# Substitutions in a nanobody against a bacterial C_GCAxxG_C_C family protein

## The starting design

The starting design was a 124-residue nanobody modelled against a bacterial protein of the C_GCAxxG_C_C family. Every structure and outcome here was computed, and no binding was measured.

Target sequence: MERREFLKSCSAGLALGAGALAANGVARAAEGKPELDADKLAKSAYEHFIPGGLTCCESVALAGCEALGVKSDLIPDITLGLAGGVGLQGQTCGSLTGAALVLSLGVAAQEKDYATKKKRTLQATARVYKQFEEQFGATNCRQLCGLDLTTPEGMQKLMGGVKKDVCSKFVDAAARTMTKELVGFQSAGAA

Starting nanobody: QVQLVESGGGSVQAGGSLRLSCAASGSTSSIQVMAWFRQAPGKGREGVAVIGKKIYYADAVKGRFTISQDNAKNTLYLQMNSLKPEDTAMYYCAANTVDAVVIAAFTGSVYDYWGQGTQVTVSS

Backbone model:
Amino acid sequence: MERREFLKSCSAGLALGAGALAANGVARAAEGKPELDADKLAKSAYEHFIPGGLTCCESVALAGCEALGVKSDLIPDITLGLAGGVGLQGQTCGSLTGAALVLSLGVAAQEKDYATKKKRTLQATARVYKQFEEQFGATNCRQLCGLDLTTPEGMQKLMGGVKKDVCSKFVDAAARTMTKELVGFQSAGAA
Amino acid sequence: QVQLVESGGGSVQAGGSLRLSCAASGSTSSIQVMAWFRQAPGKGREGVAVIGKKIYYADAVKGRFTISQDNAKNTLYLQMNSLKPEDTAMYYCAANTVDAVVIAAFTGSVYDYWGQGTQVTVSS
Repeated sequence: MERREFLKSCSAGLALGAGALAANGVARAAEGKPELDADKLAKSAYEHFIPGGLTCCESVALAGCEALGVKSDLIPDITLGLAGGVGLQGQTCGSLTGAALVLSLGVAAQEKDYATKKKRTLQATARVYKQFEEQFGATNCRQLCGLDLTTPEGMQKLMGGVKKDVCSKFVDAAARTMTKELVGFQSAGAA
Repeated sequence: QVQLVESGGGSVQAGGSLRLSCAASGSTSSIQVMAWFRQAPGKGREGVAVIGKKIYYADAVKGRFTISQDNAKNTLYLQMNSLKPEDTAMYYCAANTVDAVVIAAFTGSVYDYWGQGTQVTVSS
């Protein structure tokens, strides 16, 4: 089916690279230091987001991919359409969609079986989504930031301070919850 | 185009009460959330109480302050009881056209419209 050819291209590169690197451990001290740290990932996402000037989805995706050792010319550009809650429409926060992307890559690095990969990915993503919703009371960008980004006035307020004062907290939280899930993948994969 | 005008500030002894008012005029049907913020001398502006789909209070004022609205007059109120010297500040009325979660609702830079402020001074 047409979707499987696209997935095969993405999965083949990631699964072979990540699986082989994890099995070999050649590029790192396998036992020593490649421990994911929520403080460090959240800081990395923040630095992409605020001083780096990127969108929330780009920032979370970059931080996660850097931590996983995933390199691709498509990252972070593949995430741009998710900015501002999908094309500025105020829907799902980009920090959550960025986390979803990273969790997908993290599971794919550990799991070859499609049915198991799909189930683990959706379950991990749902846990991140639910914890975010419980913590903040919404998941859509419009309610989270209090702005209508389809208007010039909303965008001006975002870039004039709300990005740093408000949205950075969502980036931080999503990065931390995502990291908790990624740590679980490493433990499960090693076992 | 919303205009907000505060009133009701003044001086009061600790333990006393004040009621602040904020009259909204103009395109008031677009307002989804209103709030009181305050700024003490030498400090940043901080959220005090918010009224939209839900009501929220800053921890420092819970149980002592009550936010309310009179929809017939487009007026926001803040009833302040058991006032303390640390409540001394310039109090500002604010309004926004988008309802928001508590973090954004307590963030001043989210708000589109602001009043000029009314001074509250609480002496010991």

Residues are numbered sequentially along each chain, not by an antibody scheme. The nanobody bound through its third hypervariable loop, CDR3. Its Val98, Val101, Ile103 and Ala104 lay against the target between Phe136 and Leu147, while Thr107, Ser109, Val110, Tyr111 and Asp112 met the target between Lys157 and Val166. Each round altered the template, meaning the best design so far.

## Round 1: Val101Phe + Ile103Val

The binder's Val101 packed against target Phe136, Ala138, Gln143 and Leu144, and its Ile103 against Phe136. The variant was predicted to underperform the template badly. Phe101 kept a backbone hydrogen bond to Gln143 but left Phe136 and Leu144, although Val103 added target Val166 and Phe170. The ring may have been too large for the valine's niche.

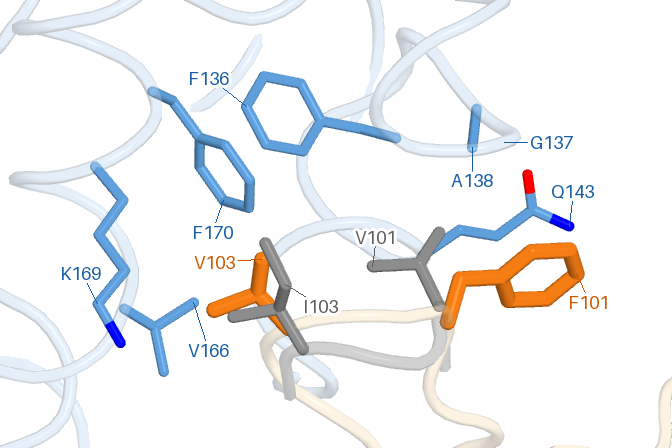
Val101Phe + Ile103Val near target Phe136, Gln143 and Phe170, with old side chains gray, new ones orange and target residues blue. Here and below, any dashes link polar atoms that lie close in one sampled model; only those that persist from model to model count as bonds in the text.

## Round 2: Val110Tyr + Asp112Asn

The binder's Val110 rested on target Gly146 and Val162, and its Asp112 formed a salt bridge with Lys157. This variant was dropped, as its predicted binding was worse. Tyr110 lost Val162, Asn112 replaced the salt bridge with a hydrogen bond, and binder Val98 left target Arg142 and Leu147. The bulky tyrosine may have displaced the loop.

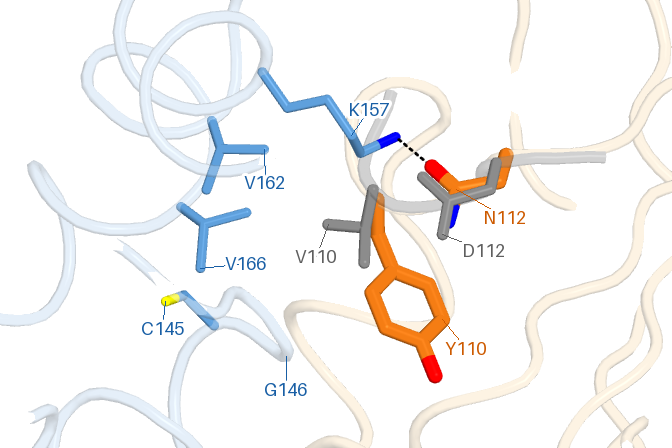
Val110Tyr + Asp112Asn with target Gly146, Lys157 and Val162.

## Round 3: Asn96Ser + Thr107Arg

The binder's Asn96 hydrogen-bonded to the backbone of target Gly146, and its Thr107 packed on Val166. The pair amounted to a downgrade in modelled binding. Ser96 made no steady contact, and Arg107 kept Val166 but brought a positive charge close to target Lys169, a plausible source of repulsion.

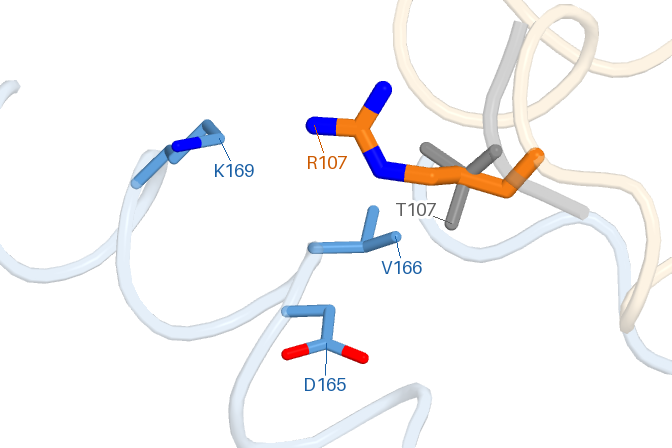
Thr107Arg with target Asp165, Val166 and Lys169.

## Round 4: Val110Ile + Tyr111Gln

Next to Val110 and its contacts with target Gly146 and Val162, the binder's Tyr111 made a backbone hydrogen bond to Lys157. The model expected binding to fall. Ile110 exchanged Val162 for Leu147, Gln111 only brushed Lys157, and binder Val98 lost Leu147. Even one extra carbon at 110 may have crowded its neighbors.

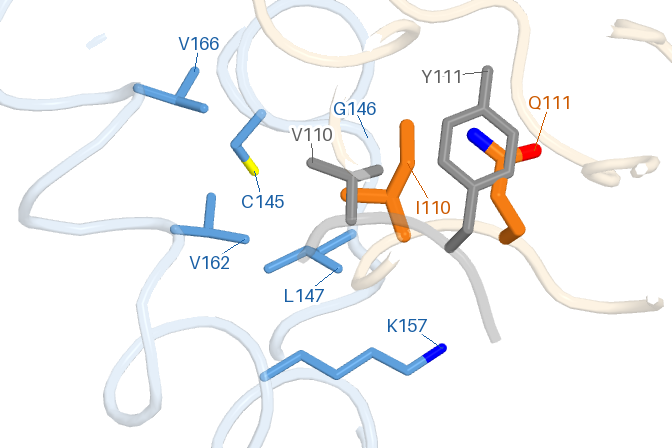
Val110Ile + Tyr111Gln with target Gly146, Leu147, Lys157 and Val162.

## Round 5: Asp99Phe + Tyr111Trp

The binder's Asp99 grazed target Arg142 and Gln143, while its Tyr111 bonded through the backbone to Lys157. With both replaced, the nanobody was predicted to grip far more loosely. The new residues made the same contacts as the old, but binder Asn96 lost target Gly146 and Val98 lost Leu147. These modest shifts did not fully explain the decline.

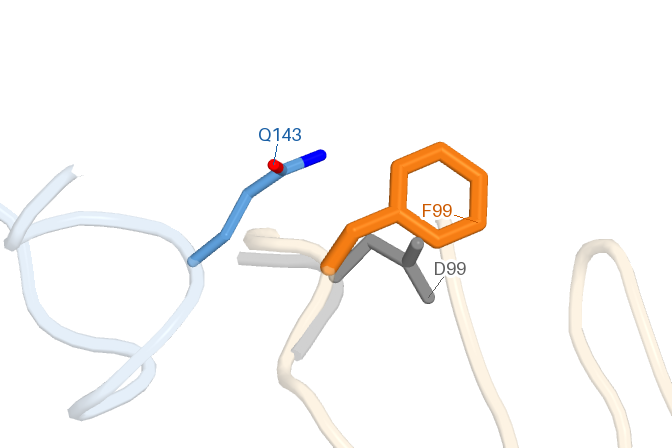
Asp99Phe beside target Gln143.

## Round 6: Ala100Ser + Ile103Trp

The binder's Ala100 lay lightly against target Gln143 and Gly146, and its Ile103 packed on Phe136. There was reason to expect much weaker binding. The variant could not be placed reliably on the target, so an oversized tryptophan was only a conjectured cause.

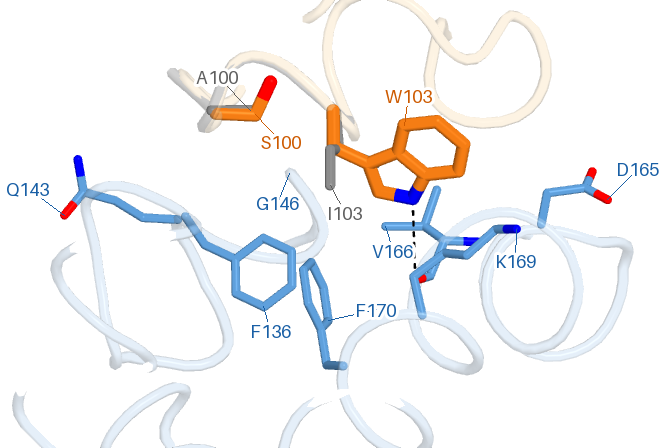
Ile103Trp + Ala100Ser with target Phe136, Gln143, Gly146 and Phe170.

## Round 7: Ile103Asn + Asp112Asn

These substitutions replaced the binder residues that packed on target Phe136 and paired with Lys157. The variant was predicted roughly to match the template, which was retained. Both asparagines made only glancing contact. Neither original interaction therefore seemed indispensable, though the contacts did not explain why losing them cost so little.

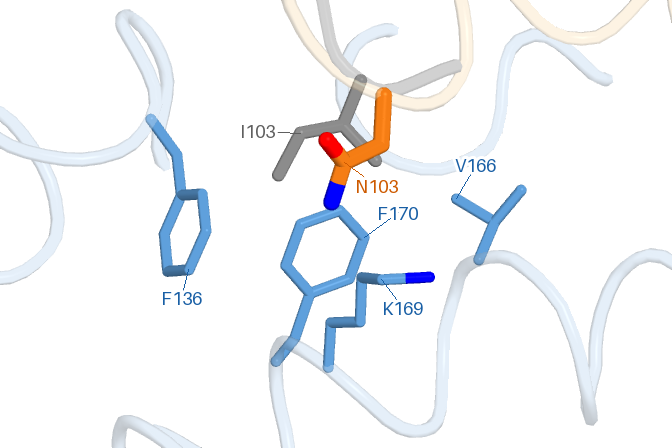
Ile103Asn with target Phe136, Val166, Lys169 and Phe170.

## Round 8: Gly108Ser + Ser109Lys

The binder's Gly108 had no steady partner, and its Ser109 hydrogen-bonded to target Asp165. This variant was kept as the new template, with better predicted binding. Lys109 lay across target Gly161 and formed a salt bridge with Asp165, and binder Ile103 gained Val166. Charge pairing was the likeliest benefit, although Ser108, still not in steady contact, might have stiffened the loop.

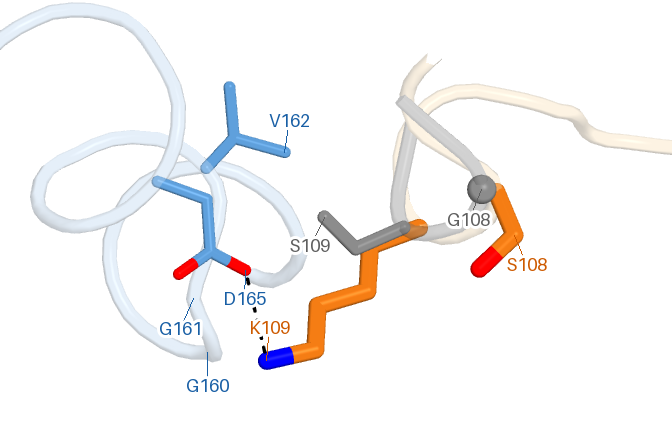
Ser109Lys + Gly108Ser with target Gly161 and Asp165.

## Round 9: Asp99Asn + Thr107Asp

The binder's Asp99 skimmed target Gln143, and its Thr107 packed on Val166. The pair was a severe downgrade in computed binding. No dependable pose emerged. Asp107 may have been a poor fit for a nonpolar contact close to the acidic target Asp165.

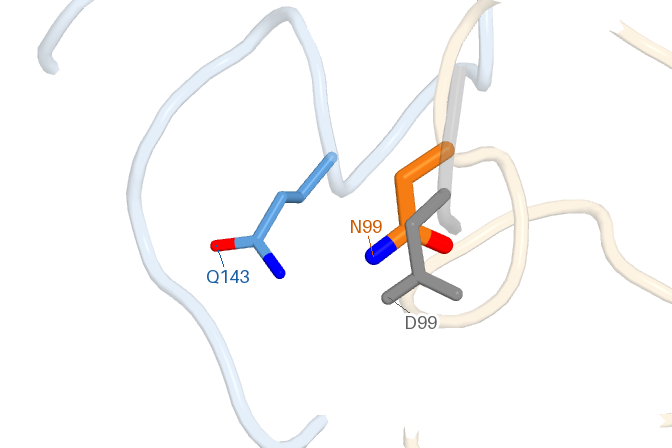
Asp99Asn beside target Gln143, with the variant laid onto the earlier design's pose.

## Round 10: Lys109Ser + Val110Glu

The binder's Lys109 paired with target Asp165, and its Val110 packed on Gly146 and Val162. The model expected binding to fall steeply. It found no convincing arrangement of the complex. Because the starting design had accommodated Ser109, suspicion fell mainly on the glutamate, which would be costly to bury against a nonpolar surface.

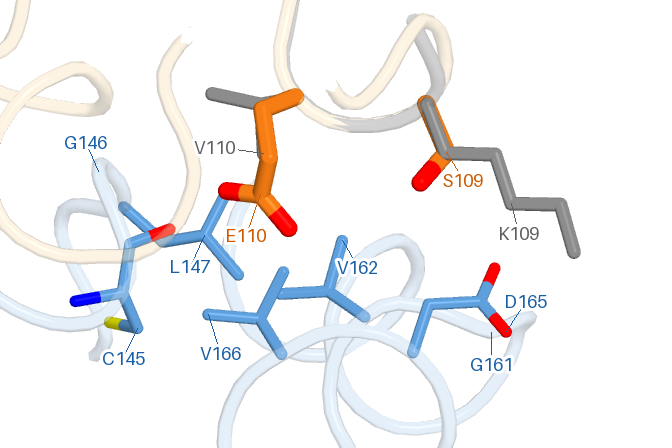
Val110Glu + Lys109Ser near target Gly146, Val162 and Asp165, laid onto the earlier design's pose.

## Round 11: Val110Pro + Tyr111Ala

In this template, binder Val110 both packed on target Gly146 and Val162 and made a backbone hydrogen bond to Lys157, which Tyr111 only grazed. Once both were replaced, the predicted grip was far looser. The pose was again uncertain. Proline restricts the backbone and alanine removes a large ring, so either could have reshaped the loop.

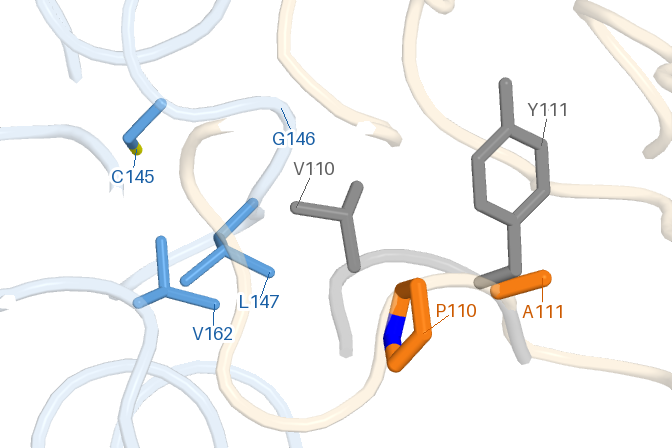
Val110Pro + Tyr111Ala near target Gly146 and Val162, laid onto the earlier design's pose.

## Round 12: Val98Ile + Asp112Ser

The binder's Val98 packed on target Arg142, Gly146 and Leu147, and its Asp112 paired with Lys157. There was reason to expect stronger binding, and the variant became the template. Ile98 kept the valine's partners and reached target Asp148, while Ser112 hydrogen-bonded to Lys157. The longer branched side chain probably filled the site better, though its effect was not isolated.

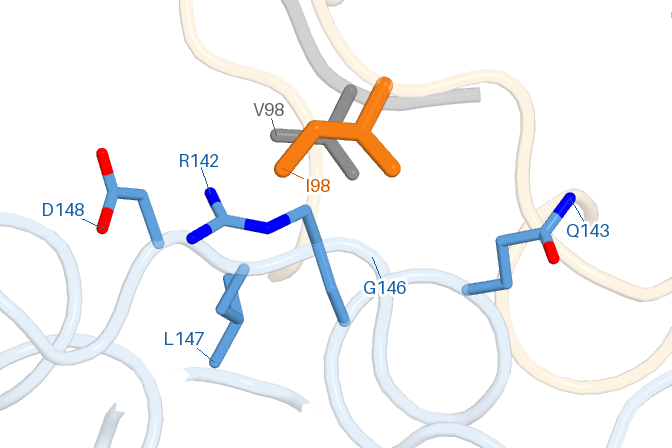
Val98Ile with target Arg142, Gly146, Leu147 and Asp148.

## Round 13: Ile98Phe + Ile103Leu

The binder's Ile98 spanned target Arg142, Gly146, Leu147 and Asp148, and its Ile103 now touched Phe136, Val166 and Lys169. The variant was predicted to fall far short of the template. Phe98 lost Arg142 and Gly146, and Leu103 traded Phe136 for Phe170. Both residues remained hydrophobic, suggesting that shape mattered.

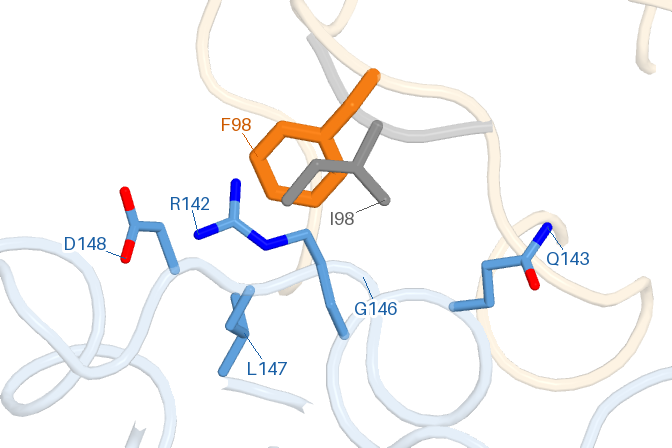
Ile98Phe with target Arg142, Gly146, Leu147 and Asp148.

## Round 14: Val101Pro + Ser112Asp

The binder's Val101 packed on target Phe136 and Leu144 and shared a backbone hydrogen bond with Gln143, while its Ser112 bonded to Lys157. This variant was dropped for much worse predicted binding. Asp112 restored the salt bridge, and Pro101 kept the packing but lost the backbone bond. Since earlier templates had carried Asp112, the likelier cause was proline, which has no amide hydrogen to donate.

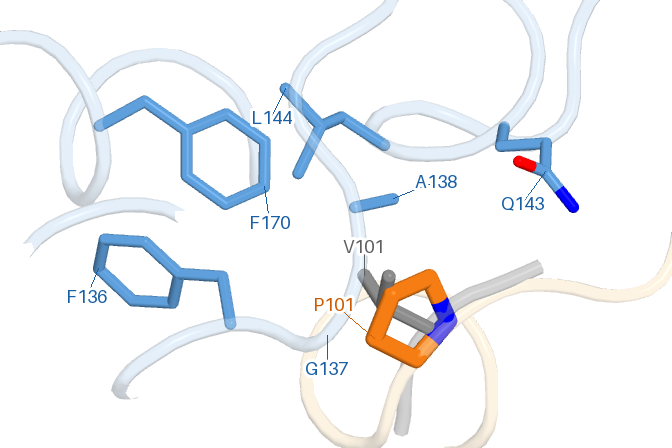
Val101Pro with target Phe136, Gln143 and Leu144.

## Round 15: Asn96Leu + Val102Arg

The binder's Asn96 hydrogen-bonded to the backbone of target Gly146, and its Val102 had no steady partner. The pair was an upgrade in modelled binding and was carried forward. Leu96 merely brushed Gly146 and Arg102 made no lasting contact, but binder Asp99 gained backbone and side-chain hydrogen bonds to target Gln143. The benefit was probably indirect, through the way the loop settled.

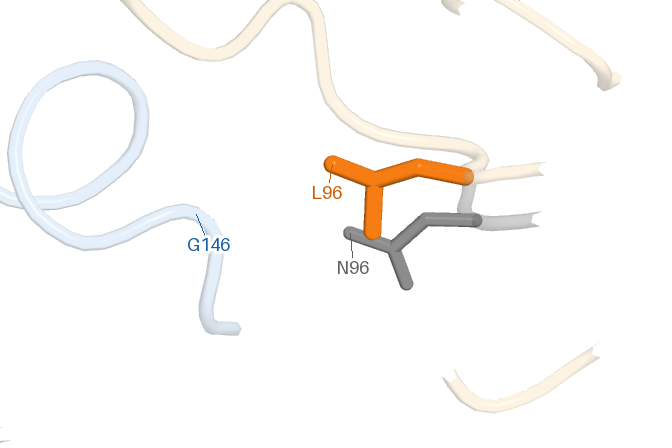
Asn96Leu beside target Gly146.

## Round 16: Asp99Ala + Ile103Arg

The binder's Asp99 now hydrogen-bonded to target Gln143, and its Ile103 packed on Phe136, Val166, Lys169 and Phe170. The model expected a sharp fall in binding. Ala99 retained only the backbone bond. Arg103 reached the backbone of target Asp165 but left both phenylalanines, apparently a poor exchange that also put its charge near Lys169.

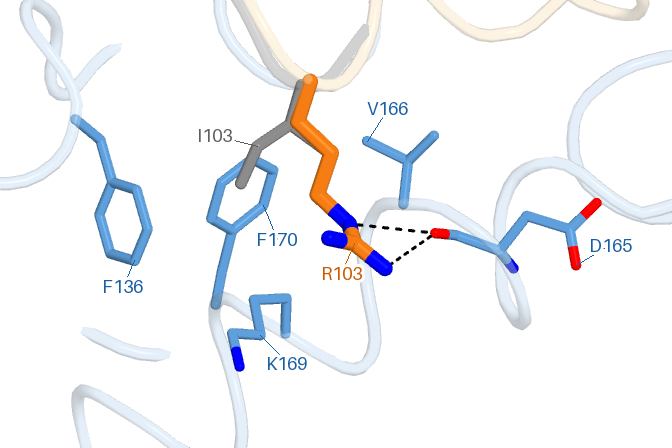
Ile103Arg with target Phe136, Asp165, Lys169 and Phe170.

## Round 17: Ile103Tyr + Val110Thr

The binder's Ile103 occupied that same patch around target Phe136, and its Val110 rested on Gly146 and Val162. With these substitutions, the nanobody was predicted to hold the target more loosely. Tyr103 lost Val166 and Phe170, and Thr110 lost Gly146. A flat ring and an added hydroxyl probably suited these surfaces less well than the aliphatic originals.

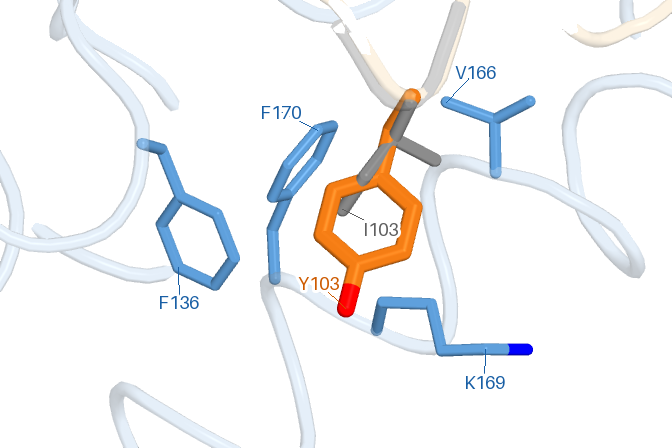
Ile103Tyr with target Phe136, Val166, Lys169 and Phe170.

## The final design

The best design came from round 15 and carried Asn96Leu + Val98Ile + Val102Arg + Gly108Ser + Ser109Lys + Asp112Ser. It was predicted to bind far better than the starting design, with a confidently modelled interface.

Final nanobody: QVQLVESGGGSVQAGGSLRLSCAASGSTSSIQVMAWFRQAPGKGREGVAVIGKKIYYADAVKGRFTISQDNAKNTLYLQMNSLKPEDTAMYYCAALTIDAVRIAAFTSKVYSYWGQGTQVTVSS

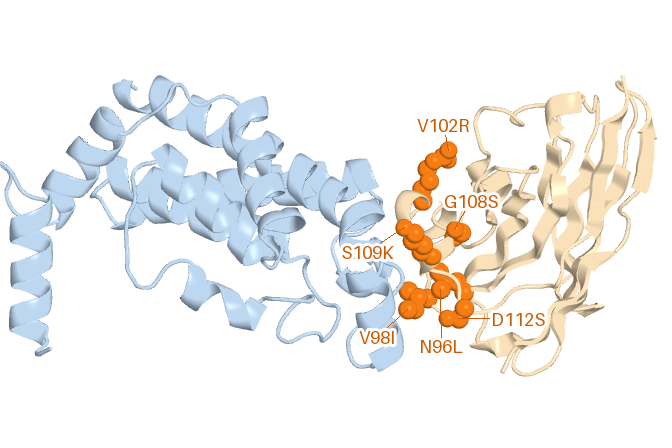
The final complex, with the target pale blue, the binder pale orange and side chains that differ from the start shown as orange spheres.

## What this target wants from a binder

The predictions favored branched aliphatic side chains at the main packing positions: binder Ile98 against target Arg142 and Gly146 to Asp148, Val101 against Gln143 and Leu144, Ile103 among Phe136, Val166, Lys169 and Phe170, and Val110 against Gly146 and Val162. The compact Ala104 and Thr107 covered target Cys145 and Val166. Position 103 had some latitude, since a variant with asparagine there held level.

Among polar contacts, they favored binder Lys109 opposite target Asp165, hydrogen bonds from Asp99 and the backbone of Val101 to Gln143, and bonds from Ser112 and the backbone of Tyr111 to Lys157. Neither a salt bridge at 112 nor the hydrogen bond at 96 appeared necessary.

They disfavored variants with aromatic rings at the four main packing positions, proline at 101 or 110, arginine at 103, glutamate at 110 or either charge at 107. Because substitutions were always made in pairs, each of these preferences remains an inference.